Biochemist: The target is an MpsC family protein from Bacillaceae, annotated as a Na-translocating system protein.

Its sequence is: MPEEIYSCEINDRTLLVIRNGILVRIEKELIRLGNGDLLKRVKRNLEKGFLHNNSQFEANLNKQIIESFVDWDFDLDKSVILFILNPTEPNKHSFKQIDIE

The starting minibinder, 92 residues long, is: MNLESFYPRMDDFMQEVTSNISKKSGDPSDKVIENLMKLAEEDAEEVEEEEDPFEIEPEESSESSSSLHSLVDLFAYVFYRRPERLLKAIAQ

The two are predicted to dock like this:
């Protein structure tokens, strides 16, 4: 099944991503062979590392990633990512003043 | 995270997988590894189809090592491409 990715900007600092069809053939077989816990550890370590160290990803968002929360459900073949973002420059995307009070 | 911190963890992962399989099935690890290689190759073809065809060097897959080493390289390729797909989807 091809992977489907949906994103929703909840606000200018929060991005929700839902992924369907997240397991490829080799991963499904590894899970069938009893290695699902190992696979989840690898996905957690490696995918989160990609997100935190990927300057191109931040450039495409035009925002800085402060934090990411990622989880997978291998039975449903789904994943959820919640990004907490910080706007990097007012000039790039600023339509409002950020003055507090 | 980059490829340099990726490979040691993936190698450790695949060694653990191979050990678990060998303990359960006695000694069919070559057949299991061959099947995993086939599945990984099919997955790599789908990754390239969904993105612009890069000439990501499909290899350096060294035949001098065991088939397990080649499997690690191929799975690393498939696994590393996933954040790129996420990036592309969000940019739309």

What is the site like?

Structural biologist: It is largely helical, with strands and loops alongside, and mixes hydrophobic side chains with charged and polar ones. All the structures and outcomes we discuss are computed predictions rather than measurements. Each edit is made on the best design so far, the baseline.

Biochemist: The first trial is L87Q, in binder helix 3. What happens?

Structural biologist: L87 rests against target Q56, F57 and N60. The variant scores below the baseline. It has no reliable modelled pose, but a polar amide probably suits the surface around F57 less well than leucine.

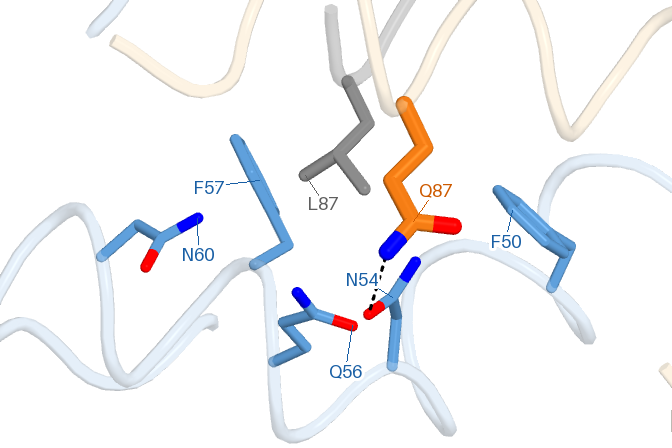
Binder edit L87Q is shown with the old side chain gray, the new one orange, and target F50, N54, Q56, F57 and N60 blue. Each close-up shows one of several predicted models, with close polar atoms joined by dashes; the text goes by what most predictions agree on, which may be fewer bonds.

Biochemist: What about F79W, in the same helix?

Structural biologist: F79 lies against target V42, K43 and L46. Tryptophan is inferior by the score. Its placement is uncertain, so I can only suggest that the larger ring fits this space poorly.

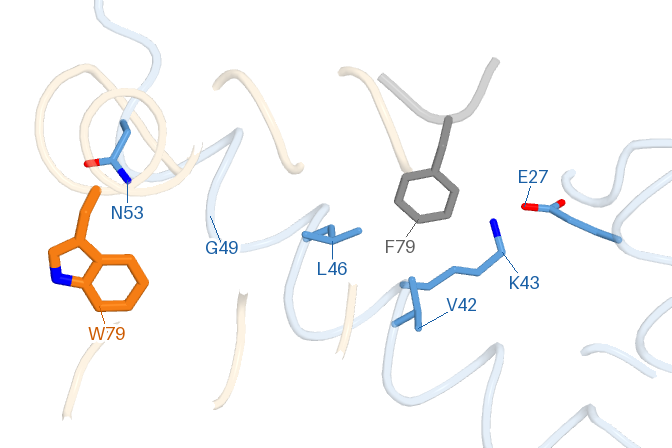
F79W is overlaid on the earlier pose, near target V42, K43 and L46.

Biochemist: And L39R, in helix 2?

Structural biologist: Binder L39 touches target R25, I26 and E29. This edit scores far below the baseline and yields no dependable pose. Arginine may sacrifice hydrophobic packing while bringing a positive charge close to R25.

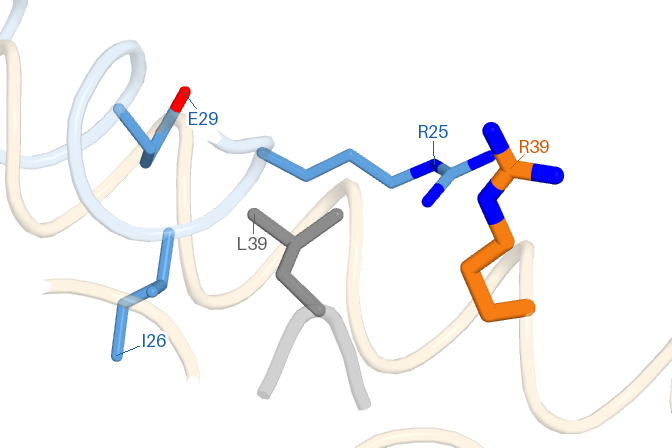
L39R is overlaid on the earlier pose, beside target R25, I26 and E29.

Biochemist: R9E reverses a charge in helix 1. How does it fare?

Structural biologist: R9 leans on target L46. The variant scores far above the baseline, so R9E is carried forward. Glutamate keeps that contact, while binder L36 loses target E29. The contacts don't explain the gain, though a negative charge may better suit a target helix carrying R41 and K43.

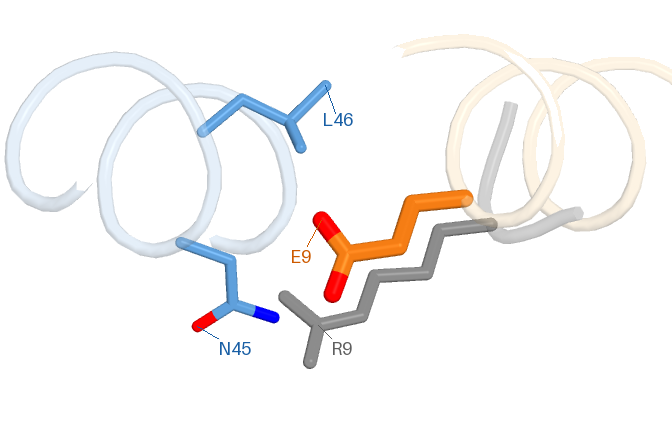
R9E is shown with target N45 and L46.

Biochemist: What does an aromatic ring do in L87F?

Structural biologist: In this baseline, L87 meets target F50 and F57. Phenylalanine scores below leucine. It keeps F57 and trades F50 for target L51 and N54, while binder M10 gains target V42. The ring may be too bulky to sit as leucine does.

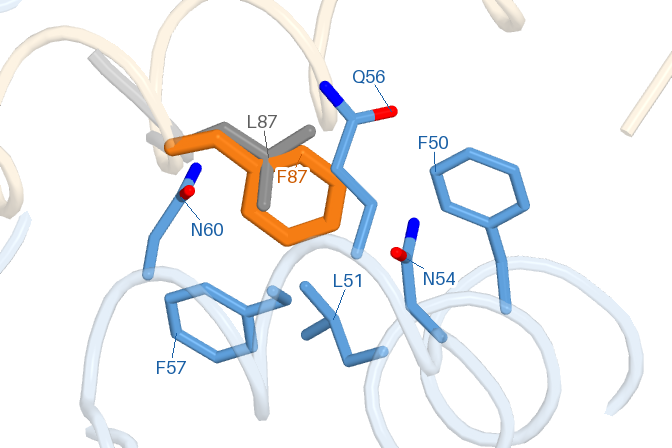
L87F appears among target F50, L51, N54 and F57.

Biochemist: And L71I, in helix 3?

Structural biologist: L71 only grazes target I26. The variant is far inferior by the score. Isoleucine also grazes I26, but binder I21 loses target L33, binder L36 trades target I26 for E29, and binder R82 gains target I22. Branching next to the backbone may disturb how the binder's helices pack.

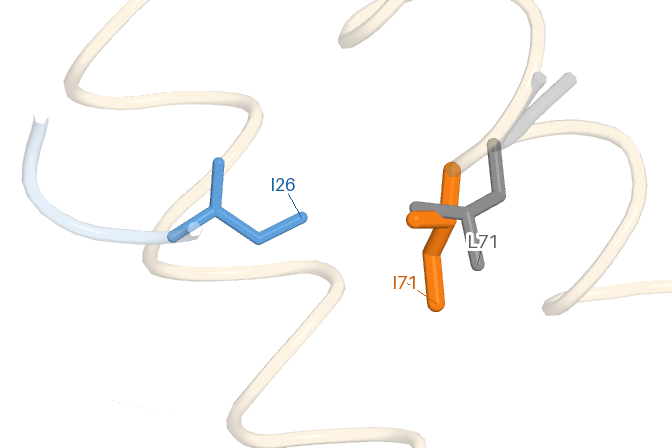
L71I is shown beside target I26.

Biochemist: What comes of I21R, in helix 1?

Structural biologist: I21 sits against target L33. Arginine scores far below the baseline. No pose is trustworthy here, but replacing a hydrophobic partner of L33 with a charged one is a plausible cost.

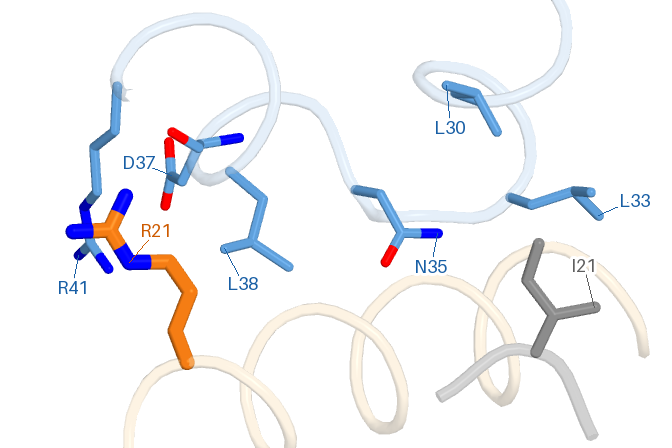
I21R is overlaid on the earlier pose, near target L30, L33 and N35.

Biochemist: M10A shortens a side chain in that helix. What follows?

Structural biologist: M10 just brushes target L46. By the score, alanine is far inferior. It makes no consistent target contact, and binder F75 and V78 lose target E27 and V24, respectively. Binder N35 and L36 gain target E29, and binder R82 gains target I22. Methionine may support the surrounding interface despite touching little of the target itself.

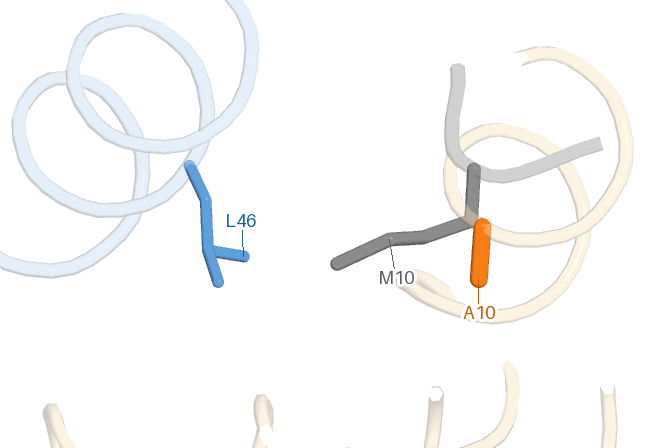
M10A is shown near target L46.

Biochemist: And R81K, in helix 3?

Structural biologist: R81 has no persistent contact with the target. Lysine scores above the baseline and is kept alongside R9E. It has no lasting contact either, so any effect is probably indirect. Binder R82 gains a hydrogen bond to the backbone of target G21, binder F75 and L36 pick up target L30 and E29, respectively, and binder L86 loses target L51.

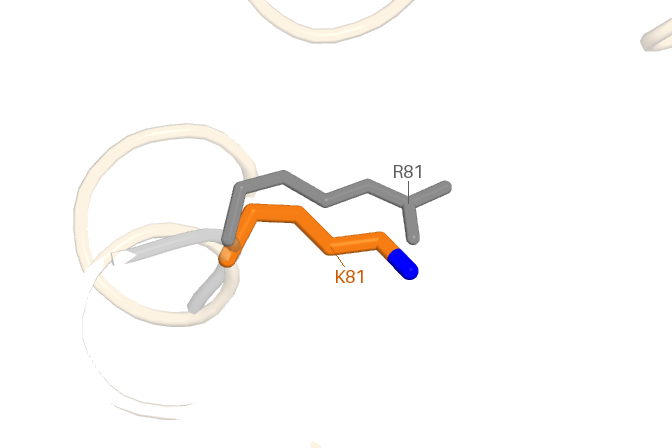
R81K is shown with no target residue close enough to draw.

Biochemist: What about F6M, in the binder's opening loop?

Structural biologist: F6 contacts target L46 and F50. Methionine is superior by the score and joins the baseline. It retains only L46. Binder V17 gains target L38, while binder M1, L36 and F75 lose target F50, E29 and L30, respectively. A flexible, unbranched chain may settle against L46 more comfortably, even as other contacts disappear.

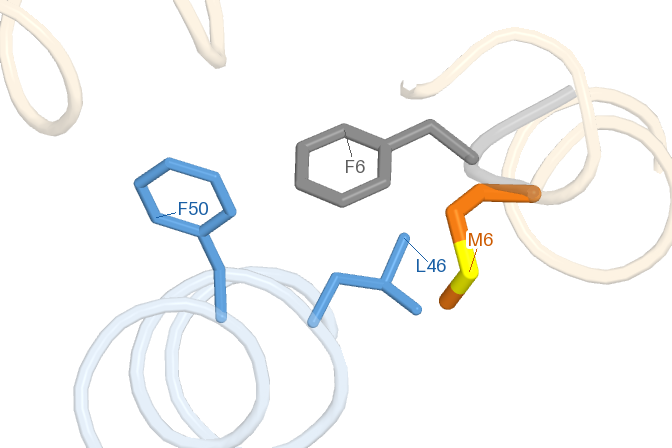
F6M appears with target L46 and F50.

Biochemist: How does V17L, in binder helix 1, compare?

Structural biologist: That valine nestles against target L30, N35 and L38. Leucine scores far below it. It keeps L30 and N35 but misses L38. Binder M6 also loses target L46, binder F13 loses target L39, and binder E9 loses a hydrogen bond to target N45. The extra bulk may nudge helix 1 out of its close fit.

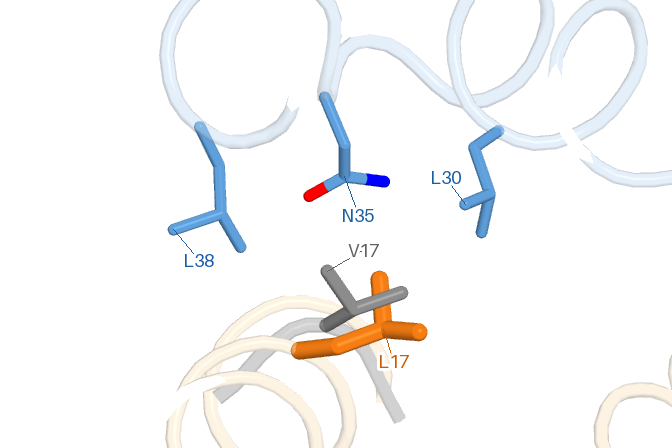
V17L is shown with target L30, N35 and L38.

Biochemist: And the smaller side chain of L87V?

Structural biologist: L87 now touches target L51, N54 and F57. Valine scores below the baseline. It meets target Q56 and F57, and its backbone hydrogen-bonds to target N60. Among other changes, binder R82 and R85 form salt bridges with target E3, while R82 loses target V24. With glutamine and phenylalanine also inferior, both leucine's shape and its hydrophobicity seem to matter.

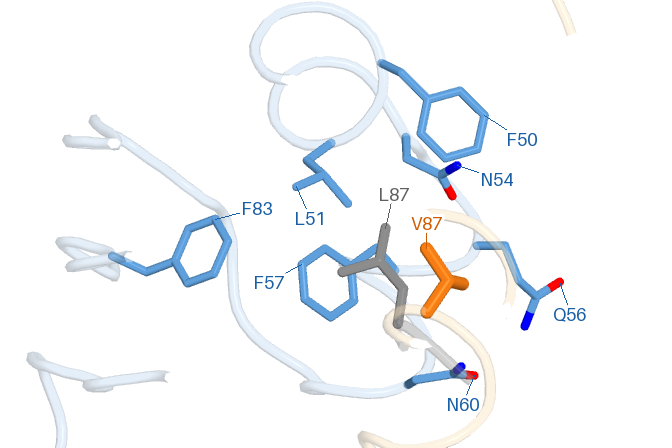
L87V appears among target L51, N54, Q56, F57 and N60.

Biochemist: What does M6L do in the loop?

Structural biologist: M6 rests on target L46. The edit is far inferior by the score. Leucine still reaches L46, while binder V17 loses target L38 and binder L36 regains target E29. Leucine, like phenylalanine, may adapt to this spot less readily than slender methionine.

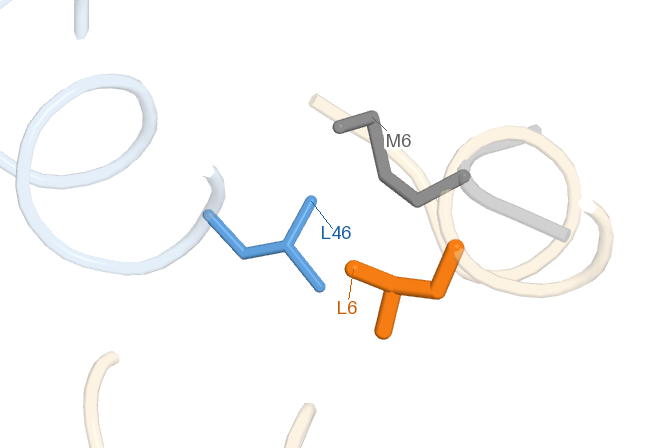
M6L is shown beside target L46.

Biochemist: What about A91G, near the tip of helix 3?

Structural biologist: A91 tucks against target F57 and N60. Glycine scores far below the baseline. It only skims N60, and the pose shifts. Binder R82 loses its hydrogen bond to the backbone of target M1, and binder E84 loses target F50. Removing the methyl group probably costs both packing and helix stability.

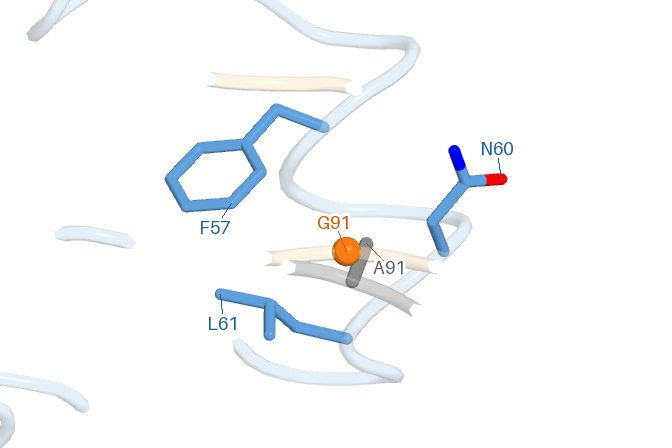
A91G is shown with target F57, N60 and L61.

Biochemist: And A91P?

Structural biologist: The alanine again starts against target F57 and N60. Proline is far inferior by the score, making only glancing contact with target S7, E9 and L61. Binder L86 and A89 gain target L51 and I5, respectively, but the same R82 and E84 contacts vanish, and R82 also leaves target V24. Proline, like glycine, is a poor helix former, which may explain both results.

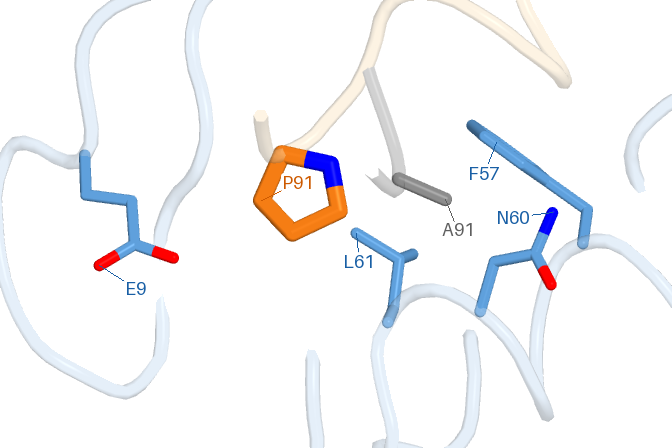
A91P appears with target E9, F57, N60 and L61.

Biochemist: How does L3I fare, in the opening loop?

Structural biologist: L3 makes no regular contact with the target. The variant scores about level with the baseline, so leucine stays. Isoleucine finds no regular partner either, which may be why the swap matters little.

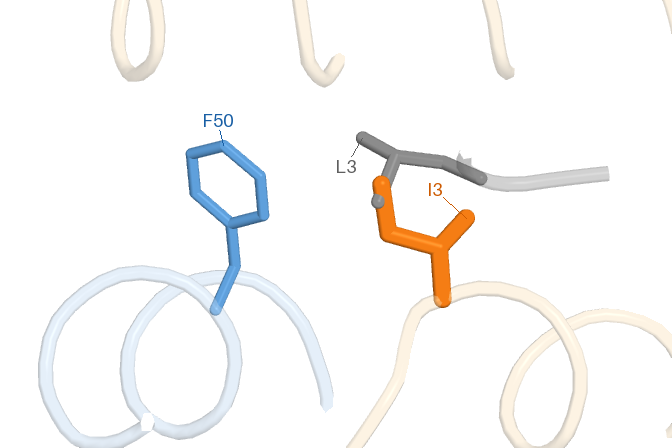
L3I is shown with target F50.

Biochemist: Which design is best overall?

Structural biologist: The one carrying F6M, R9E and R81K. It scores far above the start, and its interface is predicted with confidence.

Its sequence is: MNLESMYPEMDDFMQEVTSNISKKSGDPSDKVIENLMKLAEEDAEEVEEEEDPFEIEPEESSESSSSLHSLVDLFAYVFYKRPERLLKAIAQ

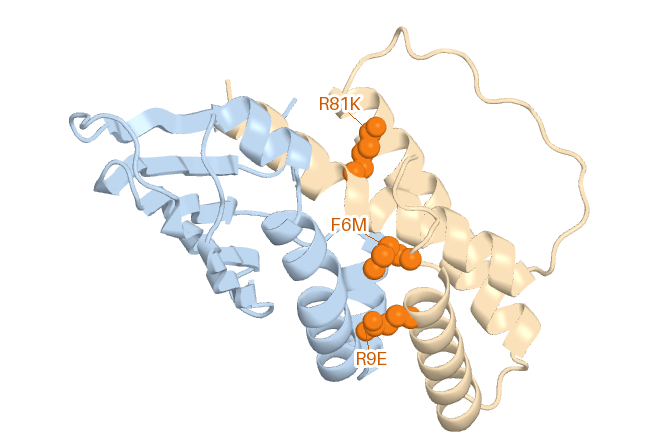
The whole final complex shows the target in pale blue and the binder in pale orange, with side chains that differ from the start as orange spheres.

Biochemist: So what does this target want from a binder?

Structural biologist: The predictions favor a closely fitted hydrophobic face. Binder F13, V17 and I21 cover the target patch around L30, L33 and L38. Binder L36, L39 and F75 surround target I26, while binder M6, M10 and F79 gather at target L46. Binder L87, I90 and A91 meet target F57.

Polar contacts border that face in the model. Binder E42, D43 and E46 form salt bridges with target R25, and binder N20 hydrogen-bonds to target N35, though no trial tests those positions.

Among the binder residues compared, the predictions favor flexible methionine at 6 and 10, glutamate at 9, where it hydrogen-bonds to target N45, compact valine at 17, leucine at 71 and 87, lysine at 81 and alanine at 91. They disfavor arginine at 21 or 39, extra bulk at 17, 79 or 87, a polar or smaller side chain at 87, and helix breakers at 91. They also argue against treating positions such as 10 and 71 as free to change just because they touch the target lightly.